# An antibody Fv against a probable thioesterase from Bacteroidota

Target sequence: MKKSTYSFRVRYGETDKMGVVYHANYAQYLELGRTEWLRNIGFSYKWMEDNNIILPVINLNINYKKSAYYDDELCVVTKLKKLPTYRIEFYYEIRNNSGEILVTAETTLVFINNETKKLMKAPNYLLEKLKE

Starting Fv, with each chain numbered sequentially: VH: EVQLLESGGGLVQPGGSLRLSCAASGFTLSDYGMSWVRQAPGKGLEWVSAIYTPRGRTYYADSVKGRFTISRDNSKNTLYLQMNSLRAEDTAVYYCAKLQFGSGGFDFWGQGTLVTVSS VL: DIQMTQSPSSLSASVGDRVTITCRASQSIIFMFNWYQQKPGKAPKLLIYAADDLQSGVPSRFSGSGSGTDFTLTISSLQPEDFATYYCQQHYNSKTTFGQGTKVEIK

A model of the two together, with the target as the first chain:
């Protein structure tokens, strides 16, 4: 399945007083990766917003392996787990620039029609982009 | 342009010691994870050890833990493997390998240096 | 440690054949999985990283698939230069491991 890589630098506000990234901030790093993945395939959050689609997270699993610190340069790799149905599922890994694994993770999101508020299937537009 | 050159291999008796070196050029060694991977004659690949940045954390295969020490000298852009208490099963070609930026894949390898442990 | 089991240990094939090599991890490693090619007397060469991404300079007849525990390397149309030994590798934890290798020989 398609993958996207996004690099960023840990900011001071994301760390505790020892300079260690607070565990809750890894969820935001996953969101950075997922947002970039969606943008890269032409199915951005902006496009979904314009087309009355919302994509809430219904499950998040994070496995913390090693700490990251203030000013570390990290990358998040985001990969589609399988072809979407009513759900879209992602795998993630977060590494530092040297390739050391810090976090692995998974998310499950659902497609919701924002006008009807009902569950919907993955849009054909997305499925066609995944075949390219 | 990226090059890795291993040296320091040779013949050694069981219980002996050797220090392998891997001179890196075309990249800054301290920016990447580095590993030693070995291959016994006619056998498959076996990962031996890794060192990462910036925290300098090190990792070892169980078969060598407590006997081998990975290290680096950033001023010389050189990776090392200190091998102590050598055994016949440590006989192999030892490769130095570089991780891709932000990845678990070894994108560049040296040509290897042969270590022979025999009495 | 995570064990990587390759199948088959060797195979014979003709130029133009479709070749499939499998690798199974002893536990889920999601997509943290690579394939390497090694020719006699040479260092290994990275072919595929992240289970299905083709390394720069690798011909498109090579492809990878799988996630979790079961992974496959496919060569869609075997060429004379593809006769080599192939290794899988997991990098899910800080300790990496390789499969035992698969030798692809000319029939």
């Amino acid at each position: 399945m398609k993958k996207s890589t996004y690099s960023f630098r840990v900011r001071y506000g994301e760390t505790d007083k020892m300079g260690v990234v607070y565990h809750a901030n890894y969820a935001q790093y996953l969101e950075l990766g997922r947002t970039e993945w969606l943008r890269n395939i032409g199915f951005s959050y902006k496009w979904m917003e314009d087309n009355n689609i919302i994509l809430p997270v219904i499950n998040l699993n994070i496995n913390y392996k090693k700490s990251a610190y203030y000013d570390d340069e990290l990358c998040v790799v985001t990969k589609l787990k399988k072809l979407p149905t009513y759900r879209i599922e992602f795998y993630y890994e977060i590494r530092n620039n040297s390739g050391e694994i810090l976090v692995t993770a998974e998310t499950t999101l659902v497609f919701i029609n924002n006008e009807t508020k009902k569950l919907m299937k993955a849009p054909n537009y997305l499925l066609e982009k995944l075949k390219e | 342009e990226v090059q890795l050159l291993e040296s320091g291999g040779g013949l050694v008796q069981p219980g002996g010691s050797l220090r392998l070196s891997c001179a890196a050029s075309g990249f800054t060694l301290s920016d990447y994870g580095m590993s030693w991977v070995r291959q016994a004659p006619g056998k498959g690949l076996e990962w031996v050890s890794a060192i990462y940045t910036p925290r300098g954390r090190t990792y070892y295969a169980d078969s060598v833990k407590g006997r081998f020490t990975i290290s680096r000298d950033n001023s010389k852009n050189t990776l090392y493997l200190q091998m102590n208490s050598l055994r016949a099963e440590d006989t192999a070609v030892y490769y130095c390998a570089k991780l891709q930026f932000g990845s678990g894949g070894f994108d560049f390898w040296g040509q290897g240096t042969l270590v022979t442990v025999s009495s | 440690d995570i064990q990587m089991t390759q199948s088959p240990s060797s195979l014979s094939a003709s130029v133009g054949d479709r070749v499939t090599i499998t690798c199974r991890a002893s536990q889920s490693i999601i997509f943290m999985f690579n394939w390497y090619q090694q020719k006699p007397g040479k260092a290994p060469k990275l072919l595929i990283y992240a289970a299905d991404d083709l390394q720069s300079g690798v011909p498109s007849r090579f492809s990878g698939s799988g996630s979790g525990t079961d992974f496959t390397l496919t060569i869609s149309s075997l060429q004379p230069e593809d006769f080599a030994t192939y290794y899988c590798q997991q990098h899910y934890n800080s300790k990496t491991t390789f499969g035992q290798g698969t030798k692809v020989e000319i029939k």

The structures and binding outcomes here are all predictions, with no experimental measurement behind them.

## The CDR-H2 side of the site

Carrying arginine in place of heavy-chain Tyr59, the binder is predicted to bind far worse than the starting design, which remains the incumbent. The tyrosine lies against target Lys66 and Glu100 and hydrogen-bonds to the glutamate. The variant yields no reliable structure, so repulsion between arginine and Lys66 is only a possible cause.

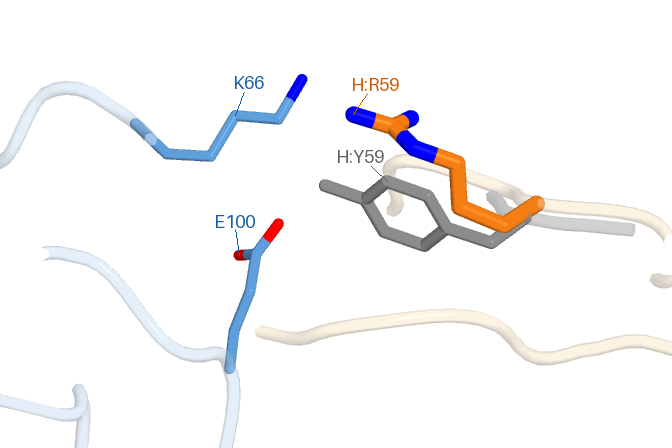
Arginine at heavy-chain 59 (orange) and the old tyrosine (gray) near target Lys66 and Glu100 (blue), with the variant laid onto the earlier pose. Only one of the repeated predictions is pictured each time, with dashes for its possible hydrogen bonds; a bond that most other predictions lack is treated as absent in the text.

With arginine in place of heavy-chain Tyr52 and lysine in place of light-chain Tyr92, the predicted hold on the target loosens greatly. The heavy-chain ring covers target Ser98, Gly99 and Glu100, and the light-chain ring rests against target Lys65. Both give way to flexible, positive side chains, but the resulting pose is too uncertain to interpret, and neither replacement can be singled out.

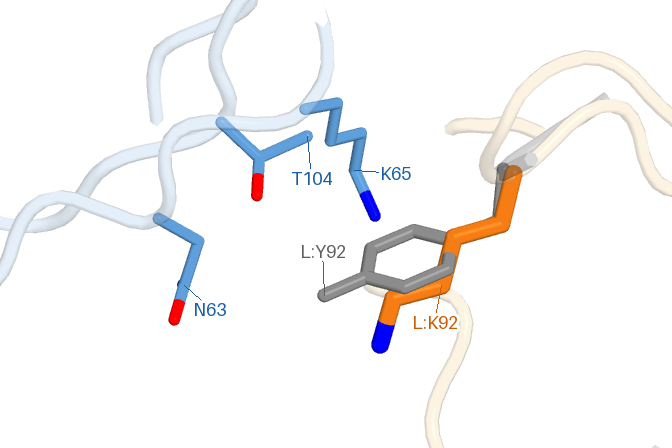
Lysine at light-chain 92 near target Asn63, Lys65 and Thr104, with the variant laid onto the earlier pose.

Lysine in place of heavy-chain Arg55 weakens predicted affinity. Both residues lie against target Tyr69, but only arginine forms a salt bridge with target Asp72. Positive charge alone appears insufficient, perhaps because the bridge needs the reach and broad hydrogen-bonding edge of the guanidinium group.

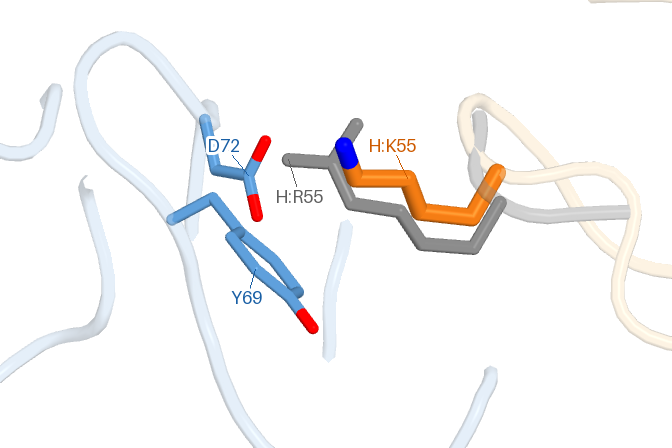
Lysine in place of heavy-chain Arg55, with target Tyr69 and Asp72.

## The light chain and the target's strands

Tyrosine in place of light-chain Ala50, in CDR-L2, is expected to make the binder more potent, and this variant becomes the incumbent. Alanine contacts only target Lys3. Tyrosine extends across target Lys3, Val77 and Glu93 and hydrogen-bonds to Glu93, while the backbone hydrogen bond at this position moves from Lys3 to target Lys79. Light-chain Tyr92 also gains a hydrogen bond to target Thr104. A ring with a polar tip probably suits this patch because it can both cover the valine and pair with the glutamate.

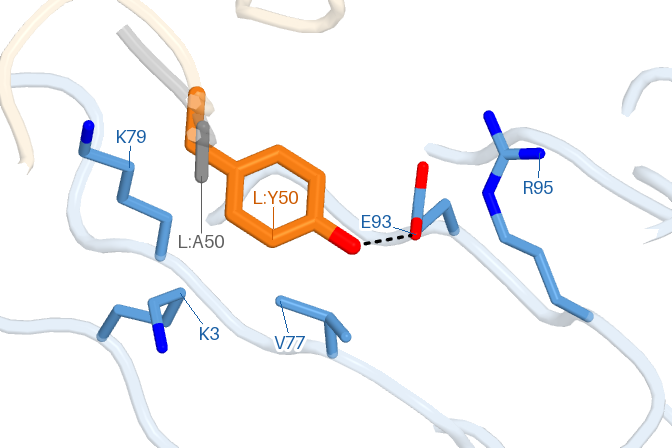
Tyrosine in place of light-chain Ala50, with target Lys3, Val77, Lys79, Glu93 and Arg95.

Carrying methionine in place of light-chain Ile30 and asparagine in place of light-chain Ser94, the binder is predicted to bind better than the incumbent, and both replacements go forward. In CDR-L1, isoleucine contacts target Tyr91, whereas the longer methionine also reaches target Thr104 and Ala105. In CDR-L3, serine only grazes target Ile101, whereas asparagine settles against it and hydrogen-bonds to its backbone. Light-chain Tyr92 gains a hydrogen bond to target Asn63, and heavy-chain Gly102 loses its backbone bond to target Asn97. Either replacement could account for the benefit.

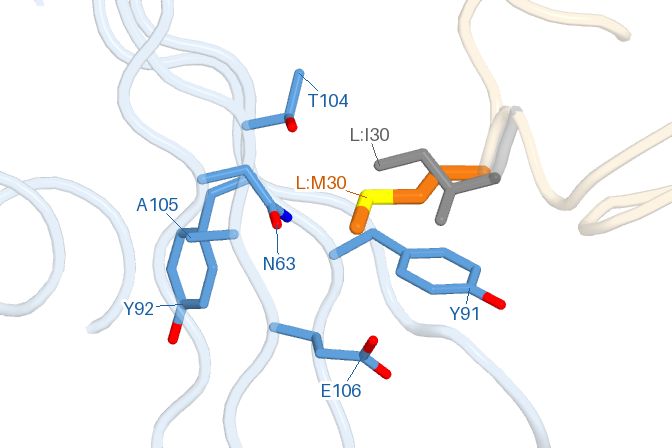
Methionine in place of light-chain Ile30, with target Asn63, Tyr91, Tyr92, Thr104, Ala105 and Glu106.

With serine in place of light-chain Phe31 and glutamine in place of light-chain Asp53, the modelled hold loosens. Phenylalanine spans target Val77, Lys79, Tyr91 and Tyr92, of which serine keeps only Lys79. Glutamine trades the aspartate's salt bridge with target Lys3 for a hydrogen bond to the backbone of target Met1. Lost nonpolar cover and a lost charge pair are both plausible costs, and the incumbent stays.

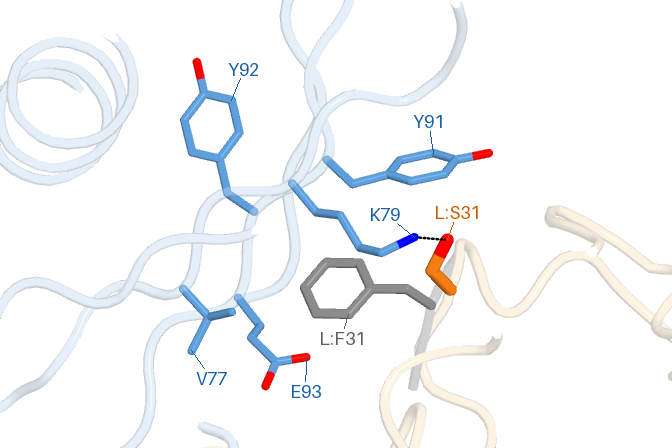
Serine in place of light-chain Phe31, with target Val77, Lys79, Tyr91, Tyr92 and Glu93.

## The heavy chain and the target's loops

Glycine in place of heavy-chain Arg57, together with lysine in place of heavy-chain Tyr59, weakens predicted affinity. The arginine lies along target Lys66 and Glu100, forms a salt bridge with Glu100 and hydrogen-bonds to the backbone of target Ser67. Glycine makes no lasting contact. Lysine gives up the tyrosine's contacts and brings a positive charge close to Lys66. The pair thus removes the binder's polar links to the Glu100 side chain, which probably contributes to the loss.

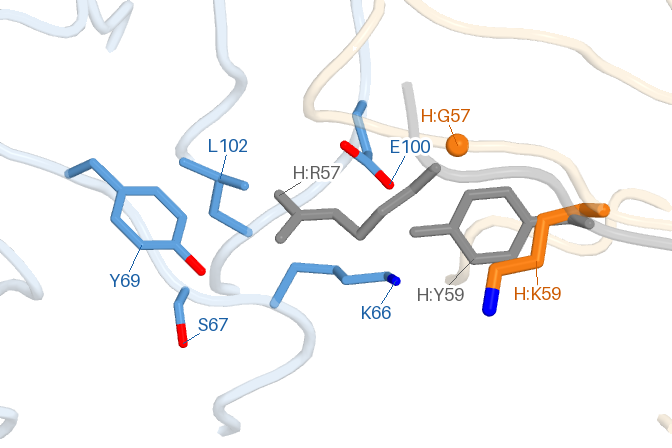
Glycine at heavy-chain 57 and lysine at heavy-chain 59, with target Lys66, Ser67, Tyr69, Glu100 and Leu102.

Tryptophan in place of heavy-chain Tyr52 is expected to make the binder less potent than the incumbent. The larger ring still meets target Ser98 and Glu100 but leaves Gly99. Nearby, heavy-chain Thr53 loses its backbone bond to target Asn96, and heavy-chain Arg57 loses its bond to target Ser67 and its packing against Glu100. The extra bulk seems to disturb a closely fitted CDR-H2.

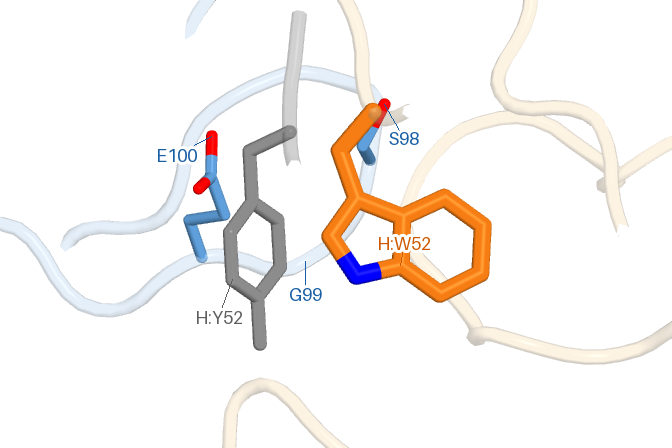
Tryptophan in place of heavy-chain Tyr52, with target Ser98, Gly99 and Glu100.

Carrying lysine in place of heavy-chain Asp31 and alanine in place of heavy-chain Thr53, the binder is predicted to bind better and becomes the incumbent. Position 31, in CDR-H1, only brushes target Asn97 and Ser98 with either side chain. Position 53 bonds to target Asn96 and Ser98 through its backbone, which alanine does equally. These unchanged contacts do not explain the gain. Elsewhere, heavy-chain Gly102 recovers its backbone bond to Asn97 and light-chain Asn94 comes against target Glu100, suggesting a closer fit that cannot be credited to either replacement alone.

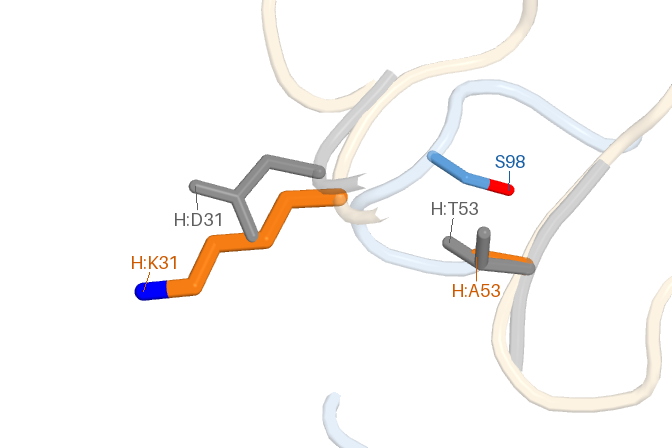
Alanine at heavy-chain 53 and lysine at heavy-chain 31, with target Ser98.

With methionine in place of heavy-chain Arg55, the predicted hold loosens. Like the earlier lysine, methionine keeps the contact with target Tyr69 and loses the salt bridge with target Asp72. The backbone bonds from heavy-chain Ala53 and Gly102 to the target also thin out, with those to Asn96 and Asn97 gone. Since neither charge nor a long nonpolar chain substitutes for arginine, the bridge itself probably matters.

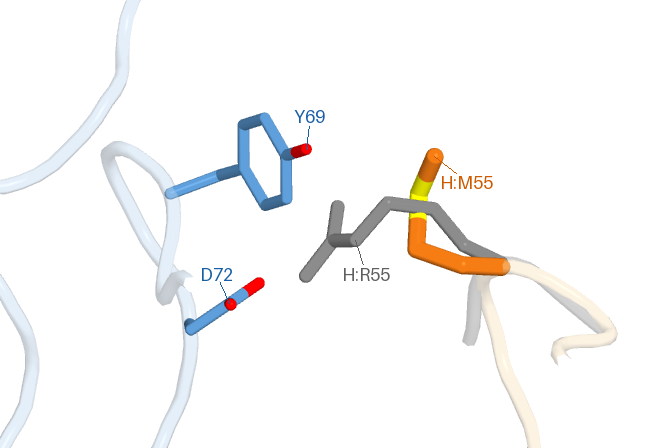
Methionine in place of heavy-chain Arg55, with target Tyr69 and Asp72.

## Across the strands and loops

Asparagine in place of light-chain Met30, together with alanine in place of light-chain Tyr50, weakens predicted affinity. Asparagine retains target Tyr91 but falls short of target Thr104 and Ala105. Alanine keeps the backbone bond to target Lys79 while giving up the ring's contacts with target Lys3, Val77 and Glu93. This agrees with the earlier benefit of tyrosine alone, although the share owed to position 30 is unknown.

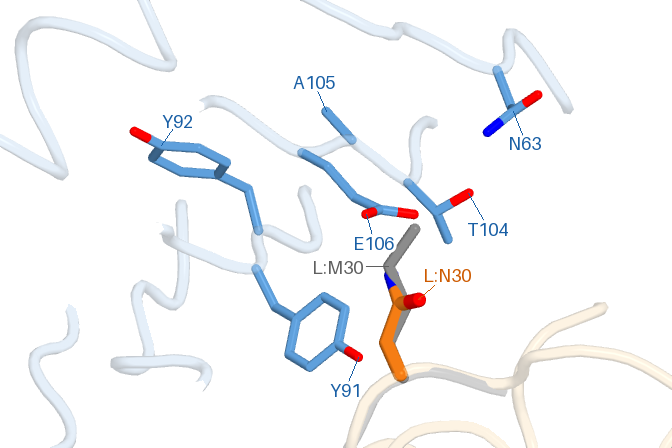
Asparagine in place of light-chain Met30, with target Asn63, Tyr91, Tyr92, Thr104, Ala105 and Glu106.

Valine in place of heavy-chain Leu99 and glycine in place of heavy-chain Ser103, both in CDR-H3, are expected to leave the binder about as potent as the incumbent, which stays. Leucine rests on target Gly99, while the shorter valine only skims it and Ser98. Position 103 is marginal to the interface before and after, near target Arg95. Heavy-chain Gly102 again loses its bond to target Asn97, so neither that bond nor the leucine contact appears decisive.

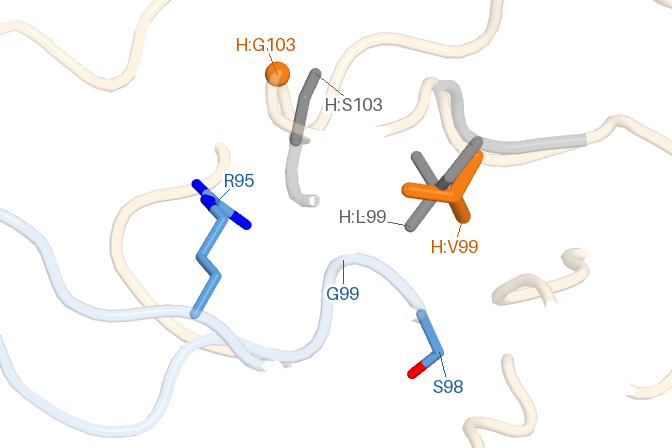
Valine at heavy-chain 99 and glycine at heavy-chain 103, with target Arg95, Ser98 and Gly99.

Carrying arginine in place of heavy-chain Tyr59, now on the current incumbent, the binder is predicted to bind far worse. This time the structure can be interpreted. The tyrosine's packing and its hydrogen bond to target Glu100 disappear, and arginine sits close to the like charge of target Lys66 without bridging to the glutamate. Every variant with a positive residue here fares poorly, which suggests that this spot between opposite charges suits a neutral, polar ring.

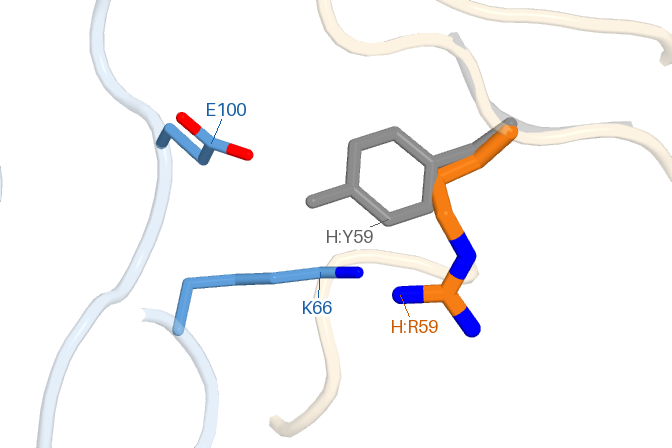
Arginine in place of heavy-chain Tyr59, with target Lys66 and Glu100.

With arginine in place of both light-chain Tyr50 and light-chain Tyr92, the modelled hold loosens. Arg50 still contacts target Lys3 and Val77 and forms a salt bridge with target Glu93. Arg92 keeps the hydrogen bond to target Thor104's position on the strand, but puts a positive charge beside target Lys65, where the ring had rested. The new bridge does not rescue the pair, possibly because both arginines sit among target lysines.

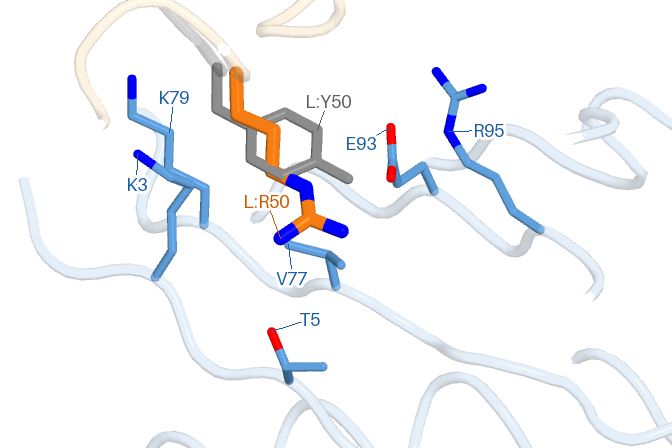
Arginine in place of light-chain Tyr50, with target Lys3, Thr5, Val77, Lys79, Glu93 and Arg95.

Valine in place of heavy-chain Gly33, together with lysine in place of heavy-chain Phe101, greatly weakens predicted affinity. The glycine in CDR-H1 forms a backbone-to-backbone hydrogen bond with target Ser98, which valine exchanges for contact with target Gly99. The phenylalanine in CDR-H3 lies against target Asn97, which lysine hardly reaches. Heavy-chain Tyr52, Ala53 and Arg55 also lose contacts. A branched side chain may hold the target loop away, though the missing ring could matter as much.

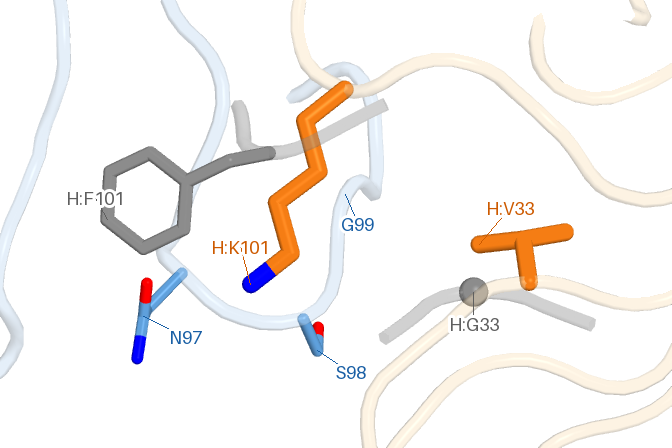
Valine at heavy-chain 33 and lysine at heavy-chain 101, with target Asn97, Ser98 and Gly99.

Tyrosine in place of light-chain Asp53 and alanine in place of light-chain Asn94 are expected to make the binder far less potent than the incumbent. Tyrosine loses the salt bridge with target Lys3 and only grazes it and Thr5. Alanine abandons target Glu100 and Ile101, including the bond to the Ile101 backbone. The binder shifts on the target, and despite some new heavy-chain contacts, heavy-chain Gly33 and Ala53 lose their backbone bonds to target Ser98 and Asn96, respectively. The two light-chain polar contacts may together help fix its orientation.

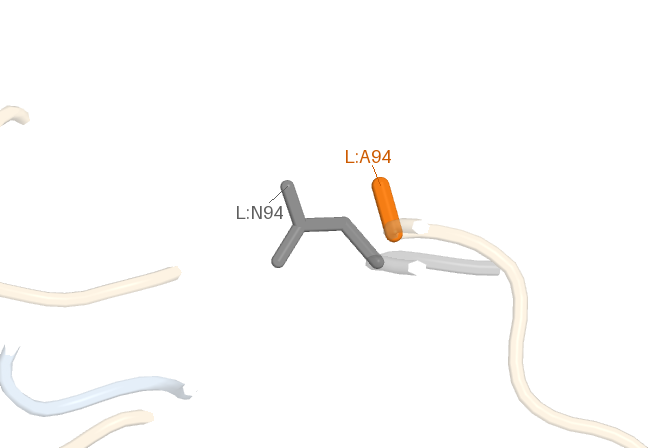
Alanine in place of light-chain Asn94, with the old binder laid onto the new pose and no target residue close enough to draw.

## What the predictions favor at this site

The best design carries light-chain Met30, Tyr50 and Asn94 and heavy-chain Lys31 and Ala53. It is predicted to bind far better than the starting Fv, with a confidently modelled interface.

Its sequence: VH: EVQLLESGGGLVQPGGSLRLSCAASGFTLSKYGMSWVRQAPGKGLEWVSAIYAPRGRTYYADSVKGRFTISRDNSKNTLYLQMNSLRAEDTAVYYCAKLQFGSGGFDFWGQGTLVTVSS VL: DIQMTQSPSSLSASVGDRVTITCRASQSIMFMFNWYQQKPGKAPKLLIYYADDLQSGVPSRFSGSGSGTDFTLTISSLQPEDFATYYCQQHYNNKTTFGQGTKVEIK

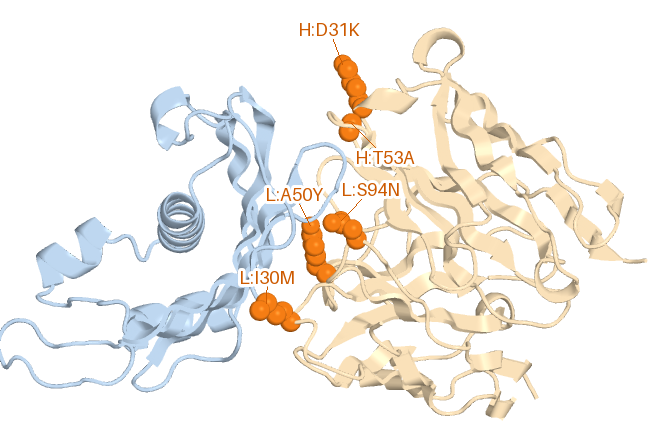
The final complex, with the target pale blue, the binder pale orange and the side chains that differ from the start as orange spheres.

On the target's strands, the predictions favor broad side-chain cover. The clearest case is light-chain Tyr50 over target Val77 and Glu93. Light-chain Phe31 and Met30 extend that cover toward target Tyr91 and Ala105, while light-chain Asp53 pairs with target Lys3 and light-chain Asn94 bonds to the backbone of target Ile101. The evidence for these last four comes only from paired replacements.

Around the target loop from Asn96 to Glu100, the predictions favor a close fit with backbone hydrogen bonds: glycine at heavy-chain 33, tyrosine at 52 and a ring at 101, with alanine sufficient at 53. Heavy-chain 99 and 103 tolerate smaller residues. Beside that loop, they favor heavy-chain Arg55 for target Asp72, and heavy-chain Arg57 and Tyr59 for target Glu100.

The changes to avoid are extra bulk against the loop, loss of the existing salt bridges, and positive charge in place of the tyrosines that rest on target lysines, above all at heavy-chain 59.